# Fitting a minibinder to a plant ADP-ribosyl cyclase

How can a small protein cover a patch of oily side chains while also accommodating the charged and polar groups around it? That is the problem at this site on ADP-ribosyl cyclase/cyclic ADP-ribose hydrolase from Fagaceae, a surface built from helices, strands and loops. All structures and binding effects described here come from computer prediction, not from experiment.

Target sequence: MDFGTGSTSSSFPSTTFGYTYDVFLSFRGEDTRNNFVGHLYTALDNKGIYTFKDDEKLQRGTIIKSELFKAIEESRFAVVILSKDYASSSWCLIELAKIIECMEKTGLTVLPVFHYVDPSDVRHLRGFLKKAFAEHSVRFKDKKDEVKNWRAALVKVAEIAGWDLRDSSKYVTNQSIQGT

Starting minibinder, 63 residues: MISLEDFEKKNVIDPEVNREAFKRVTGTDDKSSFEEYSDEEREEIVDEAQKLQIEYLEKIILQ

Predicted structure:
Amino acid sequence: MDFGTGSTSSSFPSTTFGYTYDVFLSFRGEDTRNNFVGHLYTALDNKGIYTFKDDEKLQRGTIIKSELFKAIEESRFAVVILSKDYASSSWCLIELAKIIECMEKTGLTVLPVFHYVDPSDVRHLRGFLKKAFAEHSVRFKDKKDEVKNWRAALVKVAEIAGWDLRDSSKYVTNQSIQGT
Amino acid sequence: MISLEDFEKKNVIDPEVNREAFKRVTGTDDKSSFEEYSDEEREEIVDEAQKLQIEYLEKIILQ
């Protein structure tokens, strides 16, 4: 479903503000300690924040990338839970690459959450991330450009966190409209 | 068992939220004392930090 507040029209007139979901929630379900993702989802739901949670039921029938990408495109925010084994999942990396593309091209607001990982290790692909990409390079040797793009997406999402988390005055301000 | 280093990395969107959680549970903002607390007290600090980080996300999304 296409939404817009400006003059960009579709076959669907602007009946809602530019999105189907408030939040696209990207995570590796096996990594979240203390059921953080479950608590986050419940808290968002309790506030009426309509959240797309990518879980196993969406993968049961071999989810089509176009449906995943449409959900991301139709979201106002993407909350990305960057955990120890997030980068080990090519599905998560496919999601992340699309999330970053939308951030750069359509203005999707991305909120990274570093879940028991050092943002610097994500930016520099150290430790568990280094191991994950070594495995991806072997597994996806016929798709080197895609793996390179996954690396770039991780670096970019960690750079957002570097701005927002290290200097809280920049978290919202860097995303603000400049000037008058 | 969570260390001070791990606590500082837990769900870091805004590090001041974790400092506030530490202060609410312990009454001080001197995080260097984190590892002097019992396992149960450290778990309370971590649980409060998780709660406050979720509330912070809600505020960003709802604004």

The starting binder lays helix 4 across target residues including Phe36, Leu40 and Leu111, while helix 1 and the following loop meet target Val113 through Tyr116. Mutations always refer to the binder. Each variant is made from, and compared with, the best design so far, called the parent.

## V12P

Q: What does proline do in place of the binder's loop residue Val12?

A: V12P is predicted to be neutral, and the parent stays. Proline, which has no backbone NH, gives up valine's backbone hydrogen bond to target Phe114. In a shifted pose it rests against target Tyr116, Val117 and Asp118, which may offset the loss.

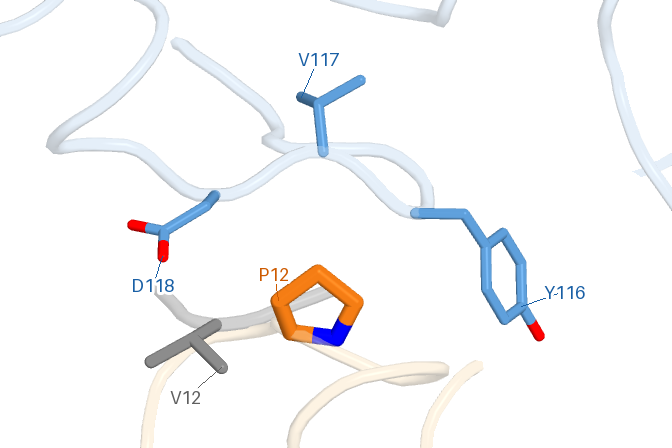
V12P near target Tyr116, Val117 and Asp118, with the old binder laid onto the new pose, the old side chain gray, the new one orange and target residues blue. Throughout, dashed lines are the polar contacts of just the one model drawn; the text counts only contacts that most of the models share.

## N11F, D14N and Q63E

Q: How do these loop mutations fare together?

A: Predicted binding is about unchanged, so none is kept. Binder Phe11 retains the backbone bond to target Phe114, but trades asparagine's hydrogen bond to target His115 and contact with Phe36 for packing against His115 and Tyr116. Neither Asn14 nor Glu63 of the binder makes steady contact.

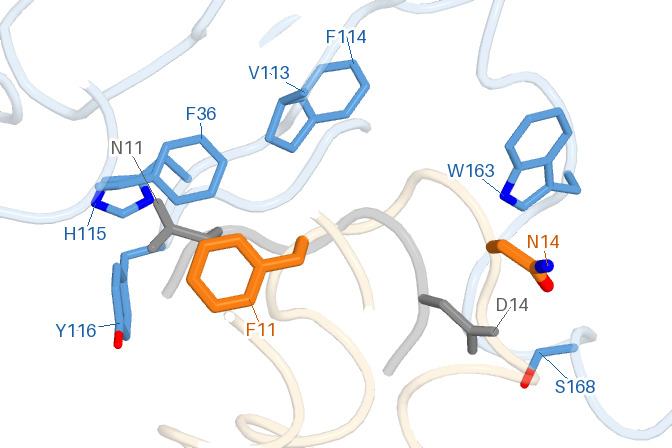
N11F and D14N, with target residues including Phe114, His115 and Tyr116.

## I54Y, I60K and I61H

Q: What happens when three isoleucines of helix 4 become tyrosine, lysine and histidine?

A: The variant is predicted to bind far worse and is dropped. The isoleucines cover largely hydrophobic target residues, including Phe36, Leu40, Leu111 and Phe77. Larger or more polar groups probably fit poorly there, but no reliable pose emerges, and no single mutation can be blamed.

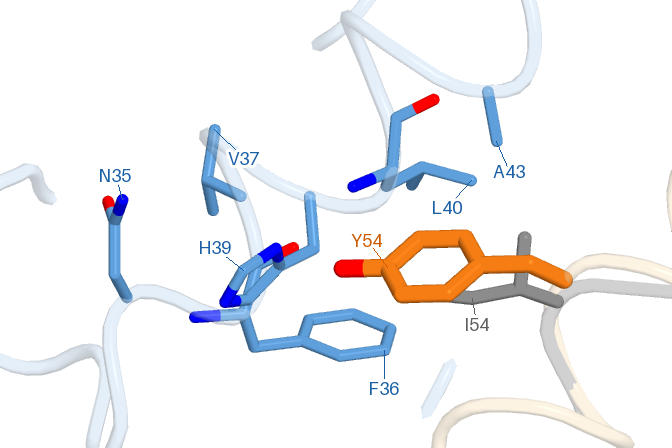
I54Y laid onto the parent's pose, near target Phe36, His39 and Leu40.

## Q50E

Q: Does it matter whether binder position 50 carries an amide or an acid?

A: Q50E is predicted to boost binding, and this variant becomes the parent. Glutamate keeps glutamine's contact with target Phe36 and adds packing and a hydrogen bond with target His39. The similarly sized carboxylate is a stronger hydrogen bond acceptor, which plausibly explains the gain.

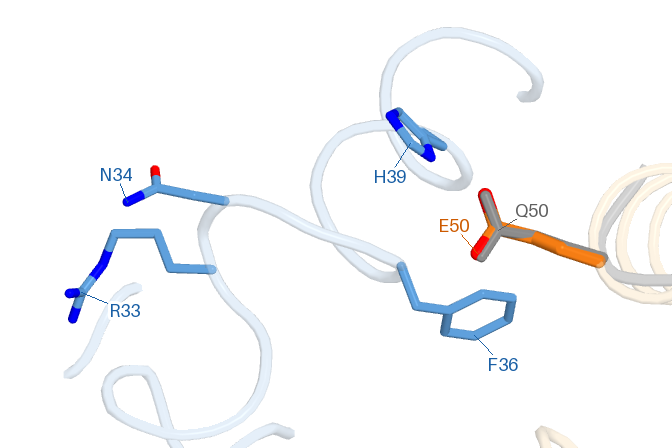
Q50E with target Arg33, Asn34, Phe36 and His39.

## Y56A

Q: What follows from trimming binder Tyr56 to alanine?

A: The modelled interaction holds about level, and the parent is retained. Tyrosine only grazes target Leu165 and alanine has no lasting contact, so the ring appears to contribute little.

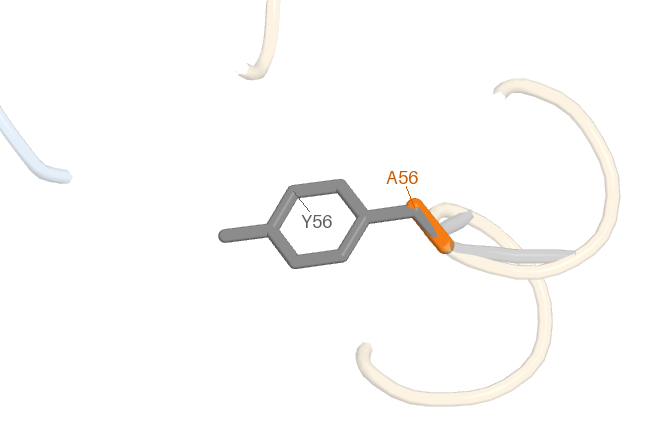
Y56A, with the old binder laid onto the new pose and no target residue close enough to draw.

## K10R, Y56W and L57E

Q: How does the binder respond to arginine at 10, tryptophan at 56 and glutamate at 57?

A: The combination is predicted to diminish binding greatly and is discarded. No dependable pose is found. Binder Leu57 ordinarily lies against target Leu40 and Leu111, where burying a charge should be costly. That makes L57E the likeliest cause, though it is not isolated here.

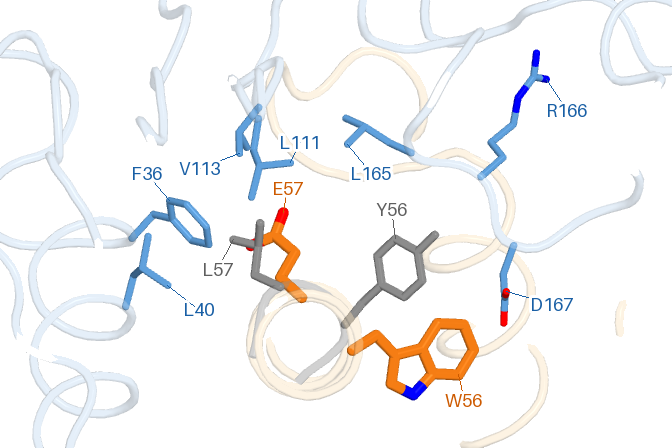
L57E and Y56W laid onto the parent's pose, near target Leu40, Leu111 and Leu165.

## K10V, V12P and E58I

Q: What if the loop proline comes with nonpolar replacements for binder Lys10 and Glu58?

A: This variant is predicted to bind far more tightly, and all three mutations join Q50E in the parent. Binder Val10 keeps the contact with target Tyr116, Pro12 settles against target Phe114 and Pro119, and Ile58 reaches target Ala43 as well as Lys47.

As the pose shifts, the loop loses its backbone bonds to target Phe114, while binder Ile13 gains packing against that residue and target Ala161. Better nonpolar coverage may account for the gain. V12P alone was neutral in the starting design, and credit here belongs to the set.

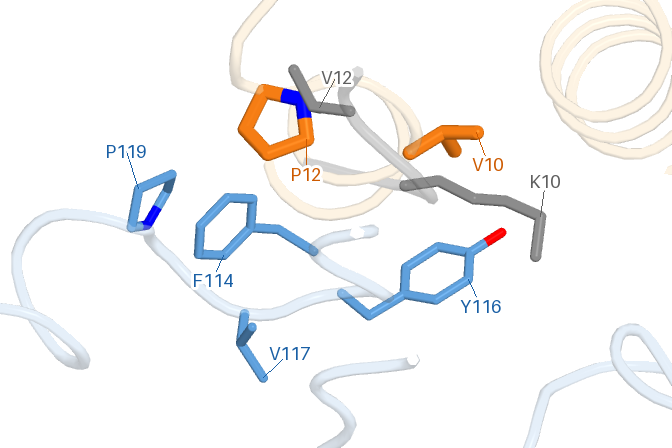
V12P and K10V near target Phe114, Tyr116 and Pro119, with the old binder laid onto the new pose.

## E8A, V46L and A49F

Q: What comes of removing a charge from helix 1 and adding bulk to helix 4?

A: The modelled interaction gets much weaker, so the parent stands. Binder Ala8 and Leu46 gain contacts with target Ile177 and Tyr116, respectively. However, the pose shifts: binder Lys9 loses its backbone bond to target Tyr116, and binder Pro12 and Ile13 leave target Phe114. These losses seem to outweigh the additions.

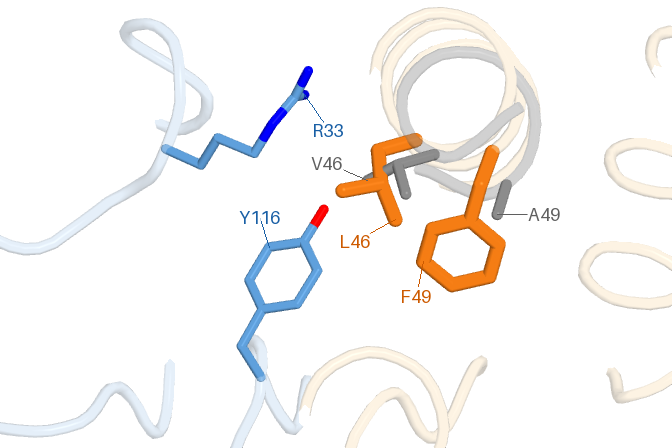
V46L and A49F with target Arg33 and Tyr116.

## I13G, E50Q and I58E

Q: What if binder Ile13 becomes glycine while positions 50 and 58 revert?

A: The variant is predicted to bind more weakly and is set aside. Glycine forfeits most of the packing against target Phe114, Pro119 and Ala161, and binder Glu58 misses target Ala43. In the parent, binder Glu43, Asp47 and Glu50 now form salt bridges with target Arg33, and all of these disappear. Any of the losses could contribute.

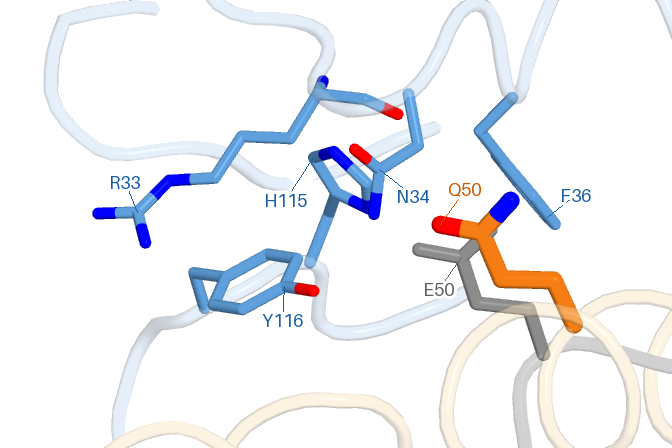
E50Q with target residues including Arg33, Phe36 and Tyr116.

## E20D, Y56N and L57F

Q: How does phenylalanine at 57 fare alongside aspartate at 20 and asparagine at 56?

A: The set is predicted to be strongly deleterious and is not kept. Binder positions 20 and 56 have no steady target contact before or after. Phenylalanine touches target Leu111 and Val113 as leucine does, but the pose shifts. Its bulk may be responsible, though the contacts alone do not explain the drop.

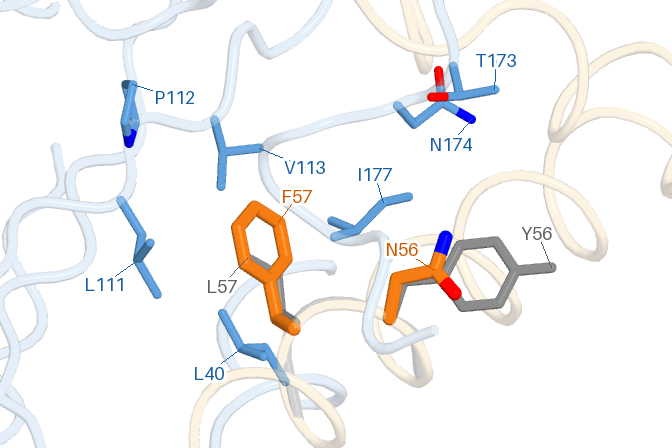
L57F and Y56N with target residues including Leu40, Leu111 and Val113.

## E50L

Q: What is the effect of exchanging binder Glu50 for leucine?

A: E50L is predicted to diminish binding sharply, and glutamate stays. Leucine can supply neither the salt bridge to target Arg33 nor the hydrogen bond to target Tyr116. The binder adopts a different pose, with the leucine against target Pro13 and Phe77, suggesting that those polar links help position helix 4.

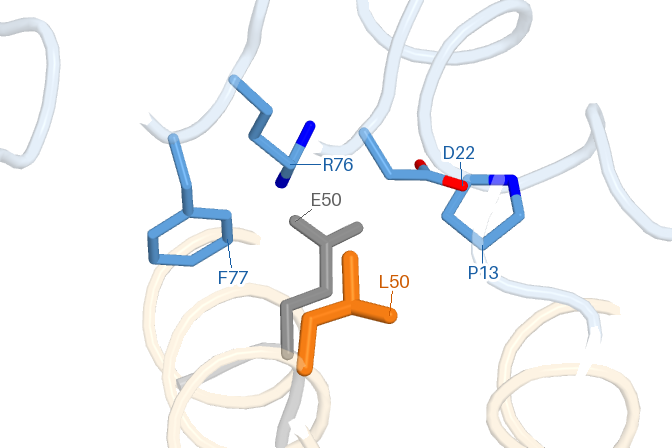
E50L near target Pro13 and Phe77, with the old binder laid onto the new pose.

## Q53L

Q: What does leucine do in place of binder Gln53?

A: With Q53L the design is predicted to bind far worse, so the parent remains. Both side chains touch target Phe36. Elsewhere, target Arg33 loses its salt bridge with binder Glu43 and its packing with binder Val46 and Glu50, so the harm may be indirect.

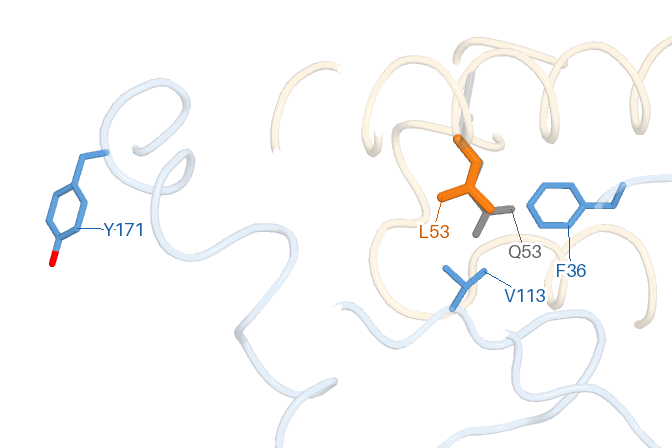
Q53L with target Phe36, Val113 and Tyr171.

## K9E

Q: What happens when the charge at binder position 9 is reversed?

A: K9E makes the modelled interaction far weaker and is rejected. Lysine lies against target Tyr116 and shares a backbone hydrogen bond with it. Glutamate loses these contacts and sits near target Asp118, where like charges probably repel.

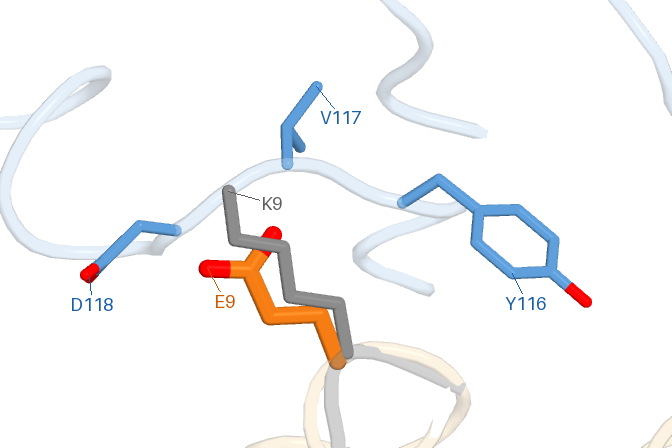
K9E with target Tyr116, Val117 and Asp118.

## D6T, V10L and I58M

Q: How do threonine at 6 and longer nonpolar side chains at 10 and 58 affect the design?

A: It is predicted to bind much more weakly, and none is carried forward. Binder Thr6 and Leu10 both meet target Tyr116, and Met58 adds target Leu44 to that position's neighbors. Binder Glu50 loses its packing against target Arg33, but the contacts offer no clear reason for so large a decline.

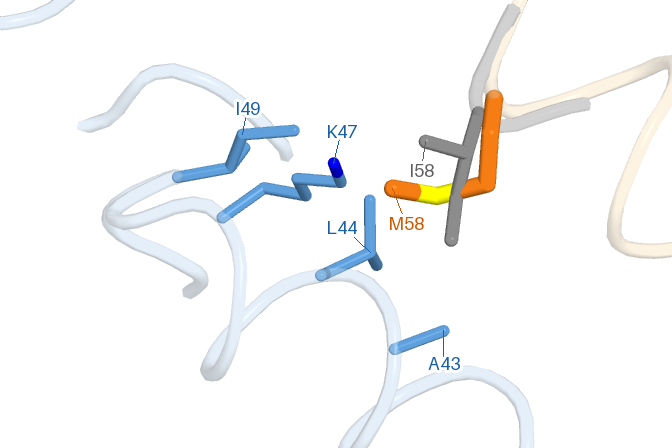
I58M with target Ala43, Leu44, Lys47 and Ile49.

## L57E

Q: What does glutamate at binder position 57 do on its own?

A: L57E is predicted to be highly deleterious, and leucine stays. In a different pose, the side chain leaves target Leu111 and Val113 for target Ile49 and a salt bridge with Lys47. The hydrophobic strand surface apparently cannot accommodate the charge, and the new bridge does not seem to compensate.

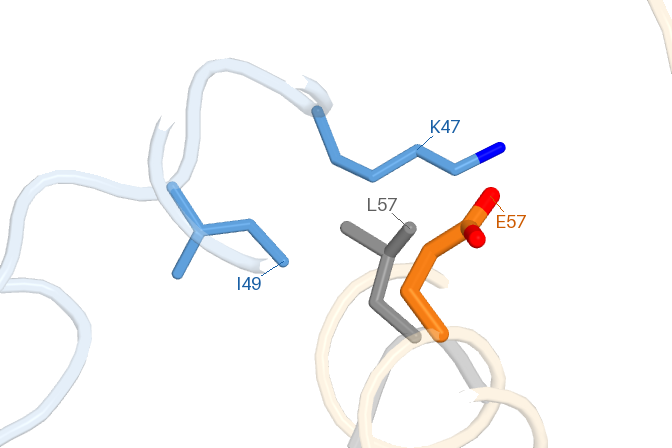
L57E near target Lys47 and Ile49, with the old binder laid onto the new pose.

## I60E

Q: What about glutamate one helical turn along, at binder Ile60?

A: I60E is predicted to diminish binding and is not adopted. Glutamate still touches target Leu111, but is presumably a poorer partner for its hydrocarbon side chain. Packing between binder Glu50 and target Arg33 also goes.

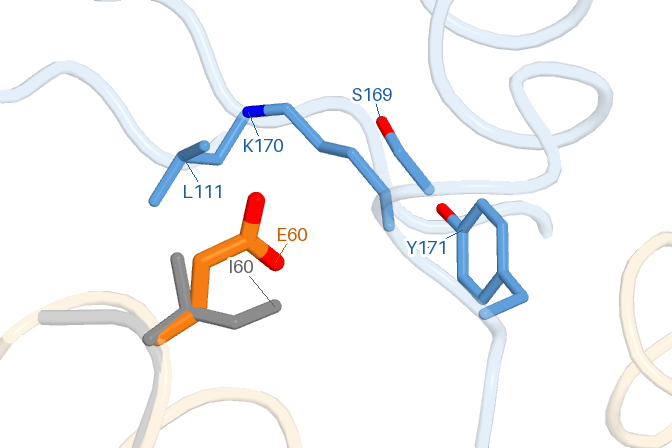
I60E with target Leu111, Ser169, Lys170 and Tyr171.

## V10Y, P12I and L57F

Q: What results from aromatic rings at 10 and 57, with isoleucine replacing the loop proline?

A: The variant is predicted to bind much worse, leaving the parent in place. Binder Tyr10 adds contact with target His115, and Phe57 with target Leu40 and Val79. The loop regains backbone bonds to target Phe114, but binder Ile13 slips off target Phe114 and Ala161. The parent's loop packing may be worth more, although L57F could also contribute.

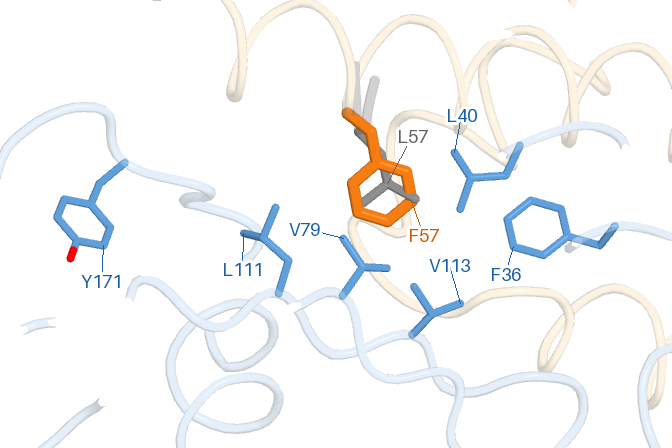
L57F with target residues including Leu40, Val79, Leu111 and Val113.

## E16S, I54V and Q63S

Q: What happens with shorter side chains at binder positions 16, 54 and 63?

A: The modelled interaction gets far weaker, and the variant is dropped. Binder Glu16 has no steady contact, and Gln63 merely brushes target Gln178. Valine at 54 keeps target Phe36 and Leu40 but no longer reaches His39, making I54V the leading, though unproven, explanation.

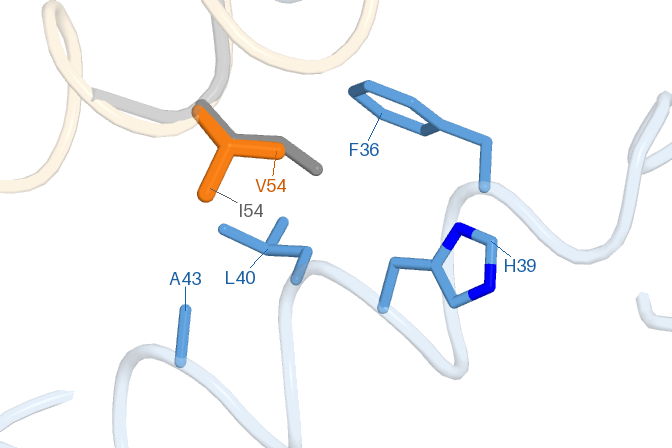
I54V with target Phe36, His39, Leu40 and Ala43.

## The final design

The best design carries K10V, V12P, Q50E and E58I. It is predicted to bind far more tightly than the start, with a confidently modelled interface.

Final sequence: MISLEDFEKVNPIDPEVNREAFKRVTGTDDKSSFEEYSDEEREEIVDEAEKLQIEYLIKIILQ

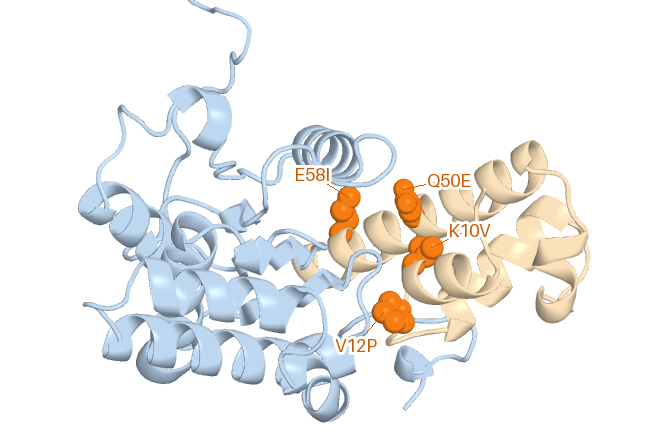
The whole final complex, with the target pale blue, the binder pale orange and side chains that differ from the start as orange spheres.

## What this target wants from a binder

Along helix 4, the predictions favor branched aliphatic side chains: binder Ile54 against target Phe36, His39 and Leu40, Leu57 against target Leu111 and Val113, Ile60 against target Leu111, and Ile61 against target Val23, Ile49 and Phe77. Earlier in that helix they favor polar residues. Binder Glu50 links target Arg33 and Tyr116, with binder Glu43 and Asp47 also pairing with the arginine, and position 53 prefers glutamine to leucine.

In helix 1 and its loop, they favor binder Lys9 and Val10 beside target Tyr116, and binder Pro12 and Ile13 over target Phe114 and Pro119. The support for binder Val10 and Pro12 comes as a set with Ile58, which lies against target Ala43 and Lys47.

The predictions argue against acids at binder positions 9, 57 and 60 and against leucine at 50. Less certainly, because other mutations came along, they disfavor phenylalanine at 57, glycine at 13 and resizing Ile54. Several variants gain contacts yet are predicted to bind worse, so an added contact is best weighed against whatever it displaces.